# An antibody Fv against a bacterial nucleoside 2-deoxyribosyltransferase

The target has the sequence: MKRIYISGPMTGLPGLNYGAFHLTAHQLRALGYEVVNPAEKQSESEDLSWEEYLREDLQQMLTCDTIALLPGWQASKGAHLELHVAHRVGMQIVDVEQLHRQEIAQEVDHAQT

The starting Fv has the sequences: VH: QVQLQESGPGLVKPSETLSLTCTVSGFSLKKNLIHWVRQAPGKGLEWLGVIFYTGIALYNTPFTSRLTISVDTSKNQFSLKLSSVTAADTAVYYCARFYKLSIDHWGQGTLVTVSS VL: EIVLTQSPDFQSVTPKEKVTITCRASQSVSVLFHWYQQKPDQSPKLLIKHISTLDSGIPSRFSGSGSGTDFTLTINSLEAEDAATYYCQQLGTDTVTFGQGTKLEIK

A model of the two together, with the target as the first chain:
């Protein structure tokens, strides 16, 4: 996996939802991945409808080979749609907690080697 | 060697703005986040917020109207401003490094007292 | 909003005893769960990261365990230098929270 789209709940939560996207993007970029983070484009226009944001997000997602799911994605209608499209177009599907566990396990192996 | 050092005035009058600086060295700003945490005397740790080297900051909800965290990458300095302070804001203020999924280094802290 | 509740708040302990500190989360937390030690007039120090991994230089008498909502810090043979306040922490997707602390004193 080379280029990762981050998917998860963004609307309907306190303003800290963007924090999860930004933290995950930082962590994945530090691991050497390219990352498409939908929270990074939010300041361009505040007048877009939910459907217009979703269209923009899907366009960006389709440039990626992998979708990474934030905790709580199951409660997000947008994340369900993104996951369905990602599955049907053959993207790799991972969750962020699994990526965290894999990173921690690799760190332990290096320290012991 | 990773180092973080908080500095600031020590005493701030009620209703004024508390301003602190965290100067860092020994690590790349691009691979690290800086968290701000405070501890009122005899109390526990309270998270204030976090900043990315890009200047994007996230704040704990009670502080969103009063707190600004910023960075000057040319000086390796992070700044915290808390407006409209009261005695409840008296605390030791820490900056701390988040690296590889944990907060692994803390500054020594600086006590800020809010008093007339 | 994840609240971490530690038990006990305070414990007076004898050297060489086994000490157990618990931390309960109000909802399930990720592997980004850590323990910190804070001695009087000092900054917090990372003790155990990612539930059970000792940070560099931490003695093997310390151990951590748990998952979901229930976490435990254990000191198998307490030493006098372990007198400190201990905090659990979760680093979630949207907030960072600490437990209220557990103070250990040597009897």
């Amino acid at each position: 996996m080379k280029r990762i789209y981050i998917s998860g709940p963004m609307t309907g939560l306190p303003g800290l939802n963007y924090g999860a996207f930004h933290l995950t993007a930082h962590q994945l970029r530090a691991l050497g991945y390219e990352v498409v983070n939908p929270a990074e484009k939010q300041s361009e226009s505040e007048d877009l409808s939910w459907e217009e944001y979703l269209r923009e997000d899907l366009q960006q997602m389709l440039t990626c080979d992998t979708i990474a799911l934030l905790p709580g994605w199951q409660a997000s209608k947008g994340a369900h749609l993104e996951l369905h499209v990602a599955h049907r177009v053959g993207m790799q599907i991972v969750d962020v907690e699994q990526l965290h566990r894999q990173e921690i396990a690799q760190e332990v192996d290096h320290a012991q080697t | 060697q990773v180092q973080l050092q908080e500095s600031g005035p020590g005493l701030v009058k009620p209703s004024e703005t508390l301003s602190l600086t965290c100067t860092v060295s020994g690590f790349s700003l691009k691979k690290n986040l800086i968290h701000w945490v405070r501890q009122a005397p005899g109390k526990g740790l309270e998270w204030l917020g976090v900043i990315f080297y890009t200047g994007i900051a996230l704040y704990n909800t009670p502080f969103t109207s009063r707190l600004t965290i910023s960075v000057d990458t040319s000086k390796n300095q992070f700044s915290l401003k808390l407006s409209s302070v009261t005695a409840a804001d008296t605390a030791v203020y820490y900056c701390a490094r988040f690296y590889k999924l944990s907060i692994d280094h803390w500054g020594q802290g600086t006590l800020v007292t809010v008093s007339s | 909003e994840i609240v971490l509740t530690q038990s006990p708040d305070f414990q007076s302990v004898t050297p060489k005893e086994k000490v157990t500190i618990t931390c309960r989360a109000s909802q399930s937390v990720s592997v980004l769960f850590h323990w910190y030690q804070q001695k009087p007039d000092q900054s917090p120090k990372l003790l155990i990261k990612h539930i059970s991994t000792l940070d560099s230089g931490i003695p093997s008498r310390f151990s951590g365990s748990g998952s979901g909502t229930d976490f435990t810090l254990t000191i198998n043979s307490l030493e006098a230098e372990d007198a400190a306040t201990y905090y659990c922490q979760q680093l979630g997707t949207d907030t960072v929270t600490f437990g209220q602390g557990t103070k250990l004193e040597i009897k």

The site is mostly helical. The heavy chain meets target G19, H22, H26 and Q27, and its CDR-H3 reaches target H100, I104 and E107. The light chain lies against target A20, P71, R101 and I104. Numbering is sequential along each chain. All structures and changes in binding are computed, and none has been confirmed by measurement.

## CDR-L1 and CDR-H2

The light S30H/L32Q variant is predicted to leave the Fv far less able to bind the target. Light S30 and L32 originally graze target E97 and H100, respectively. A polar glutamine may suit this spot less well than leucine, but the variant cannot be placed reliably, so contacts offer no explanation. The starting design remains the running best.

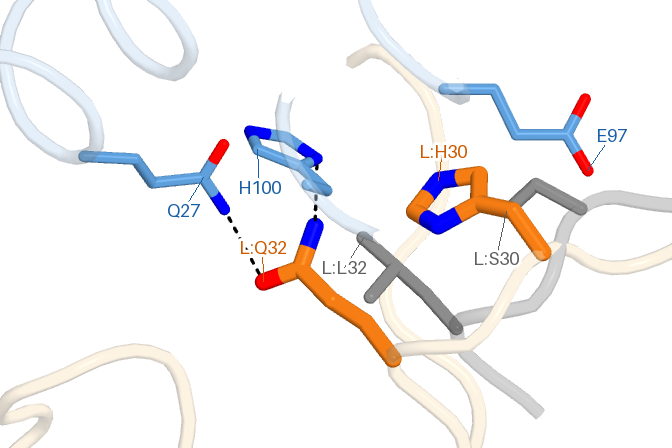
Light S30H/L32Q near target Q27, E97 and H100, with old side chains gray, new ones orange and target residues blue. Here and below, any dashes link polar atoms that lie close in one sampled model; a bond that most other predictions lack is treated as absent in the text.

The heavy F52L/L58V variant, modelled with the target, appears to be a far stronger binder. Heavy L52 keeps the phenylalanine's contact with target H26, while position 58 shifts from target G19 to H22 and H26. The two smaller hydrophobic side chains may let CDR-H2 settle closer to the histidines. Both are carried forward.

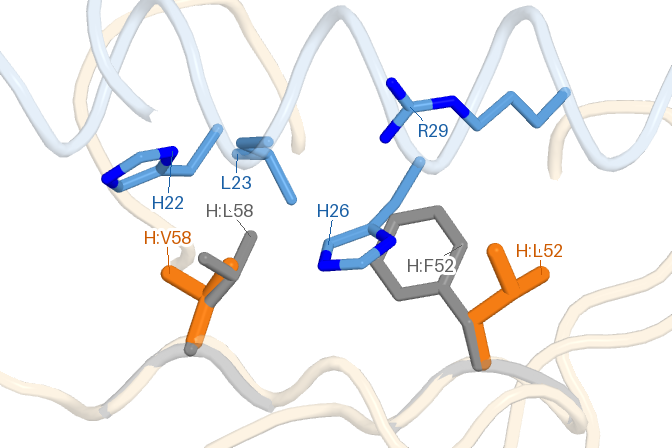
Heavy F52L/L58V near target H22, L23, H26 and R29, with the old binder laid onto the new pose.

## Around target I104 and L23

With light H50I/T95M, predicted binding drops steeply. In the running best, light H50 of CDR-L2 rests on target I104, and light T95 of CDR-L3 brushes target L23. The variant yields no dependable complex, leaving the cause open, and is discarded.

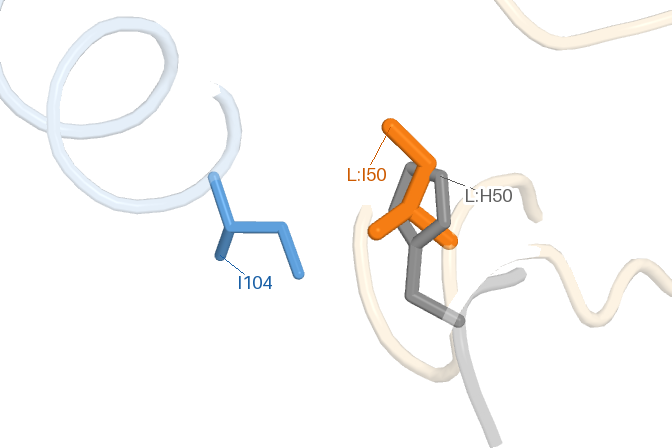
Light H50I beside target I104.

Swap in heavy L33I with light T95D, and the Fv is expected to bind much like the running best. In CDR-H1, isoleucine keeps the contact with target H26 but gives up A30, while light D95 loses the threonine's faint touch on target L23. Those contacts seem dispensable here. Neither substitution is kept.

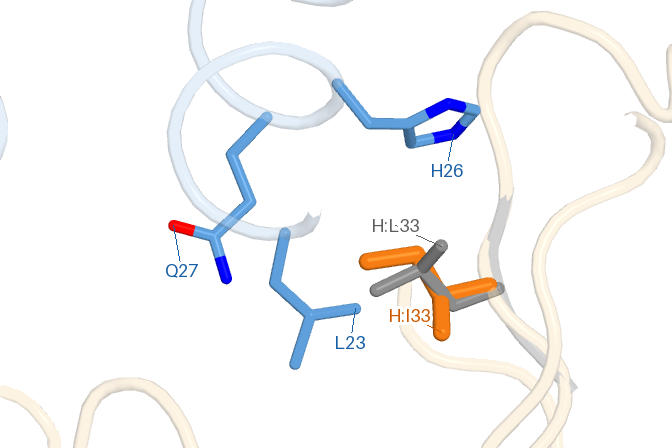
Heavy L33I near target L23, H26 and Q27, with the old binder laid onto the new pose.

Introducing heavy V50I brings a large decline in predicted binding. This CDR-H2 position goes from grazing target L23 to packing against it, and heavy L101 gains target Q27, but the salt bridge from heavy K100 to target E107 disappears. Isoleucine's shape may shift the Fv at the expense of that ion pair. Valine stays.

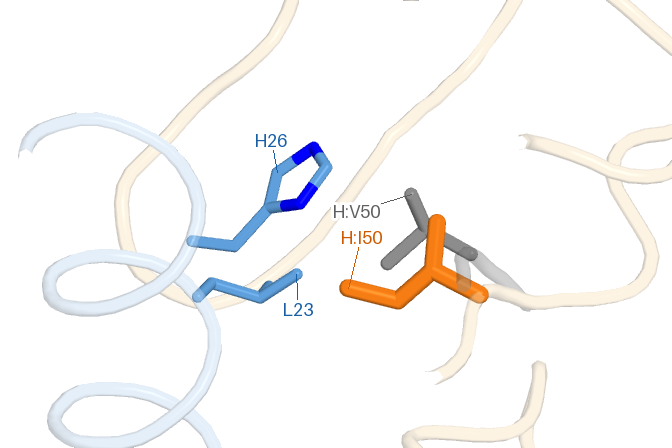
Heavy V50I beside target L23 and H26.

## CDR-L3 and the target loop

The light T93L variant is predicted to leave the Fv better able to bind. Threonine contacts only target P71 in the running best, whereas leucine reaches A20, L70 and P71. The longer nonpolar side chain plausibly covers more of this hydrophobic patch, outweighing the lost packing of heavy K100 against target E107. This becomes the running best.

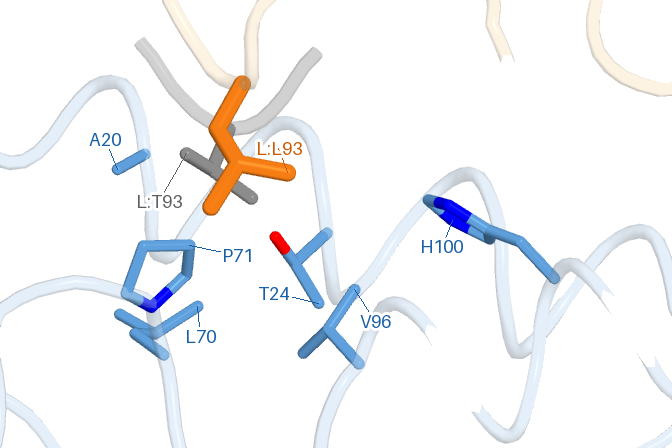
Light T93L among target A20, L70, P71 and V96.

## CDR-H1 and its surroundings

The heavy L33F/K100R variant, modelled in the complex, seems a weaker binder. Heavy F33 adds target Q27 to the leucine's contacts with L23 and H26, and heavy R100 forms salt bridges with target E103 and E107, where lysine only skimmed E107. These gains do not explain the decline, and the pair is dropped.

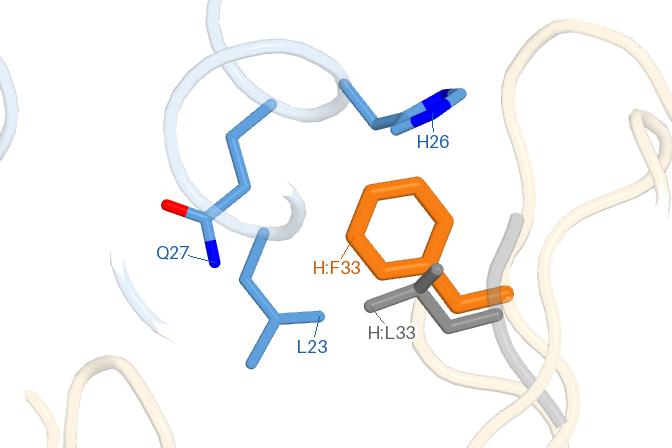
Heavy L33F beside target L23, H26 and Q27.

With heavy K30T/N32H, computed binding stays about level. Heavy position 30 remains at the fringe of target H26, and position 32 keeps its hydrogen bond to that residue. The bond uses the binder's backbone, which may be why histidine can stand in for asparagine. The running best is unchanged.

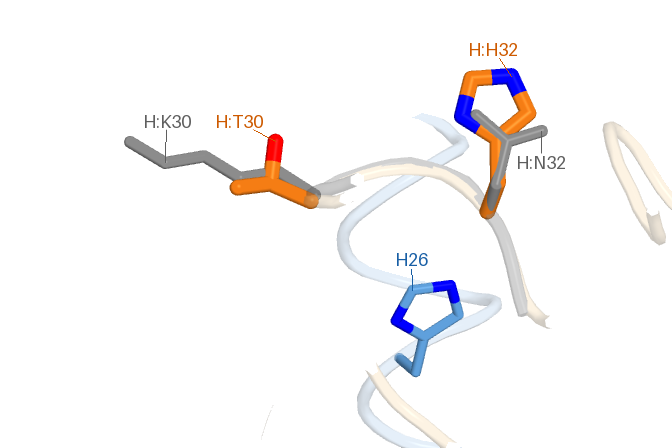
Heavy K30T/N32H beside target H26.

Swap in heavy N32L with light L93V, and the Fv ends up a weaker predicted binder. Heavy L32 loses the backbone hydrogen bond to target H26 and only brushes A30, so even that bond may depend on the side chain. The shorter light V93 holds target P71 but loses A20 and L70. Contacts from heavy L33 to target L23 and light S30 to target E97 also vanish. Either substitution could be responsible, and neither is kept.

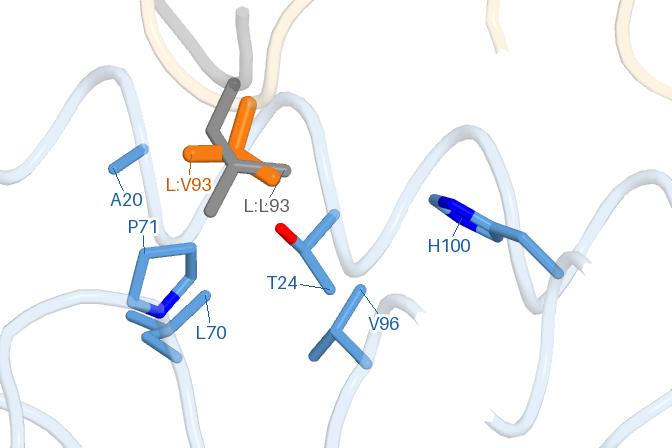
Light L93V among target A20, L70, P71 and V96.

Introducing heavy L33F with light L32I gives a large decline in modelled binding. Light I32 still meets target H100, but heavy F33 retains target H26 without L23, and heavy L101 trades target E103 for Q27 and L31. Both variants containing heavy F33 fare worse, suggesting that the ring fits poorly, although neither isolates it. Both leucines stay.

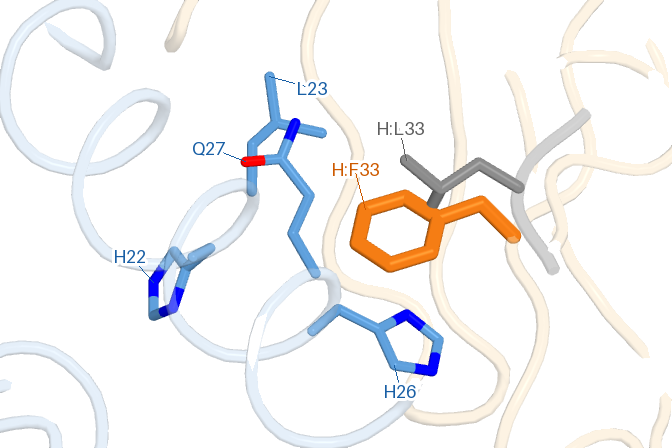
Heavy L33F beside target H22, L23, H26 and Q27.

## Along the helix from target G19 to A30

The variant combining heavy V50Y and light T53I is predicted to leave the Fv better able to bind. Tyrosine preserves the packing that valine now makes against target L23 and adds a hydrogen bond to the backbone of target G19, which neither a valine nor an isoleucine side chain can offer. Light I53 grazes target I104 and V108, where threonine had no stable contact.

Elsewhere, heavy K100 gains packing against target E107 and light L93 gains target L23, while heavy L33, V58 and F98 lose their packing against target H26, L23 and Q27, respectively. The new hydrogen bond is a plausible cause, but the substitutions are not tested separately. Both enter the running best.

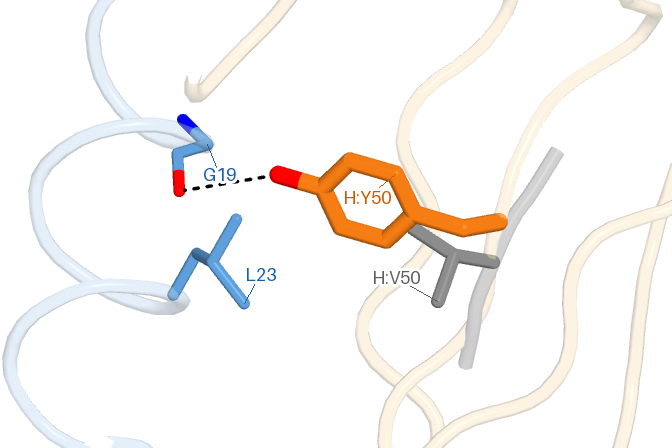
Heavy V50Y beside target G19 and L23.

The variant with heavy K31S and light G92V, once modelled, appears to be a far weaker binder. Serine only skims target H26 and A30, whereas lysine lay against A30, and light V92 loses the glycine's faint contact with target L23. Light L93 also leaves target L23, while light D94 gains target G19 and A20 and heavy L101 gains target Q27. Replacing the flexible glycine may reshape CDR-L3, though the shortened heavy side chain could also matter. The pair is rejected.

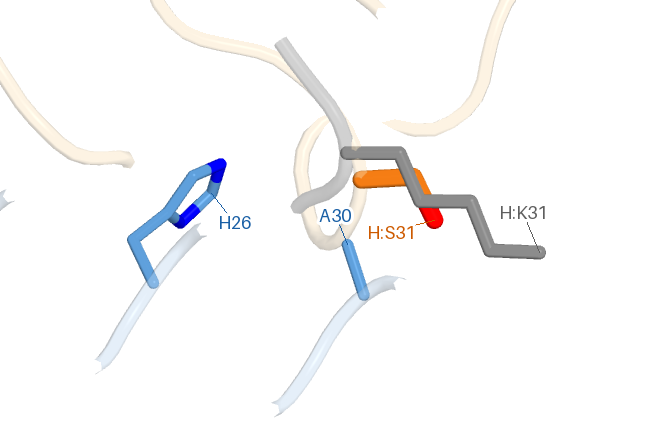
Heavy K31S beside target H26 and A30.

## CDR-L2, CDR-L3 and the edge of CDR-H2

With light H50L, predicted binding falls sharply. Histidine lies against target I104, and the variant has no reliable placement to compare. Together with the earlier variant containing light H50I, this suggests that an aliphatic side chain cannot replace the flat, polar ring, even opposite a hydrophobic residue. Histidine stays.

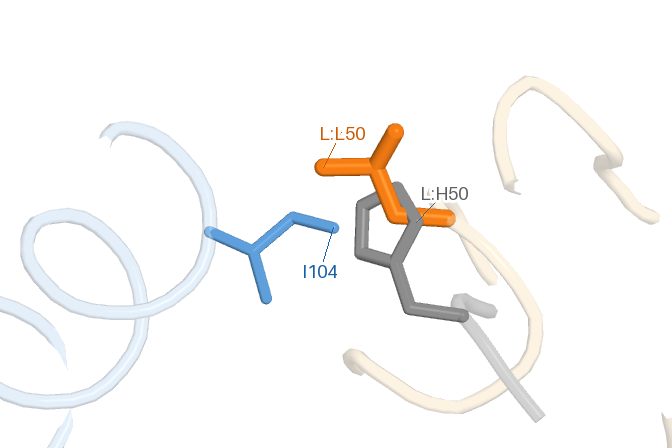
Light H50L beside target I104.

Swap in light L93T, restoring the starting residue, and the Fv is expected to bind far more weakly. Leucine spans target A20, L23, P71 and V96, but threonine keeps only A20 and P71. Heavy K100 also loses its packing and salt bridge with target E107, and new heavy-chain contacts with target H26 and Q27 apparently fail to compensate. Hydrophobic reach again seems important, and leucine is retained.

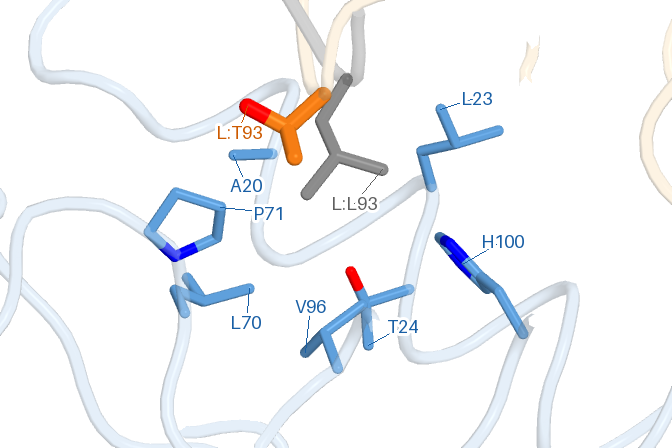
Light L93T among target A20, L23, P71 and V96.

Introducing heavy V58I with light D94Y produces a decline in predicted binding. Both larger side chains firm up marginal contacts, heavy I58 with target G19 and light Y94 with target A20. Light K49 gains a salt bridge to target E107 as heavy K100 loses its packing there. The contacts do not clearly explain the result, and neither substitution is kept.

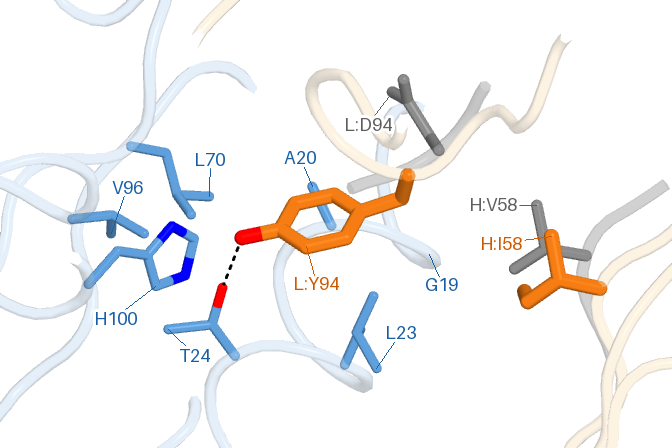
Heavy V58I and light D94Y near target G19, A20 and L23.

## The interface as a whole

The best design overall carries heavy V50Y/F52L/L58V and light T53I/T93L, and is predicted to bind far better than the start.

Its sequences are: VH: QVQLQESGPGLVKPSETLSLTCTVSGFSLKKNLIHWVRQAPGKGLEWLGYILYTGIAVYNTPFTSRLTISVDTSKNQFSLKLSSVTAADTAVYYCARFYKLSIDHWGQGTLVTVSS VL: EIVLTQSPDFQSVTPKEKVTITCRASQSVSVLFHWYQQKPDQSPKLLIKHISILDSGIPSRFSGSGSGTDFTLTINSLEAEDAATYYCQQLGLDTVTFGQGTKLEIK

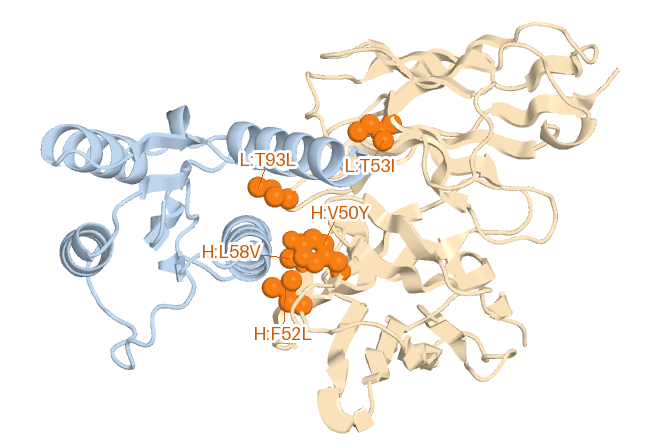
The whole final complex, with the target pale blue, the binder pale orange and side chains that differ from the start as orange spheres.

The predictions favor a long aliphatic side chain at light 93, where leucine covers target A20, L23, P71 and V96, and histidine at light 50 against target I104. Single substitutions support both preferences. Paired substitutions support tyrosine at heavy 50, reaching the backbone of target G19, and compact hydrophobic residues at heavy 52 and 58. The modelled interface also rests on heavy K31, N32, Y53 and I56 along target H22, H26 and A30, on heavy L101 and light V31 and L32 as nonpolar cover for target H100 and I104, and on the positive charge of heavy K100 opposite target E107.

The predictions disfavor isoleucine at heavy 50, aliphatic residues at light 50 and short side chains at light 93. With less certainty, since they appear only in pairs, they also disfavor phenylalanine at heavy 33, leucine at heavy 32, and replacement of light L32 or G92. Added contacts alone are a poor guide, as several variants gain them while losing predicted binding.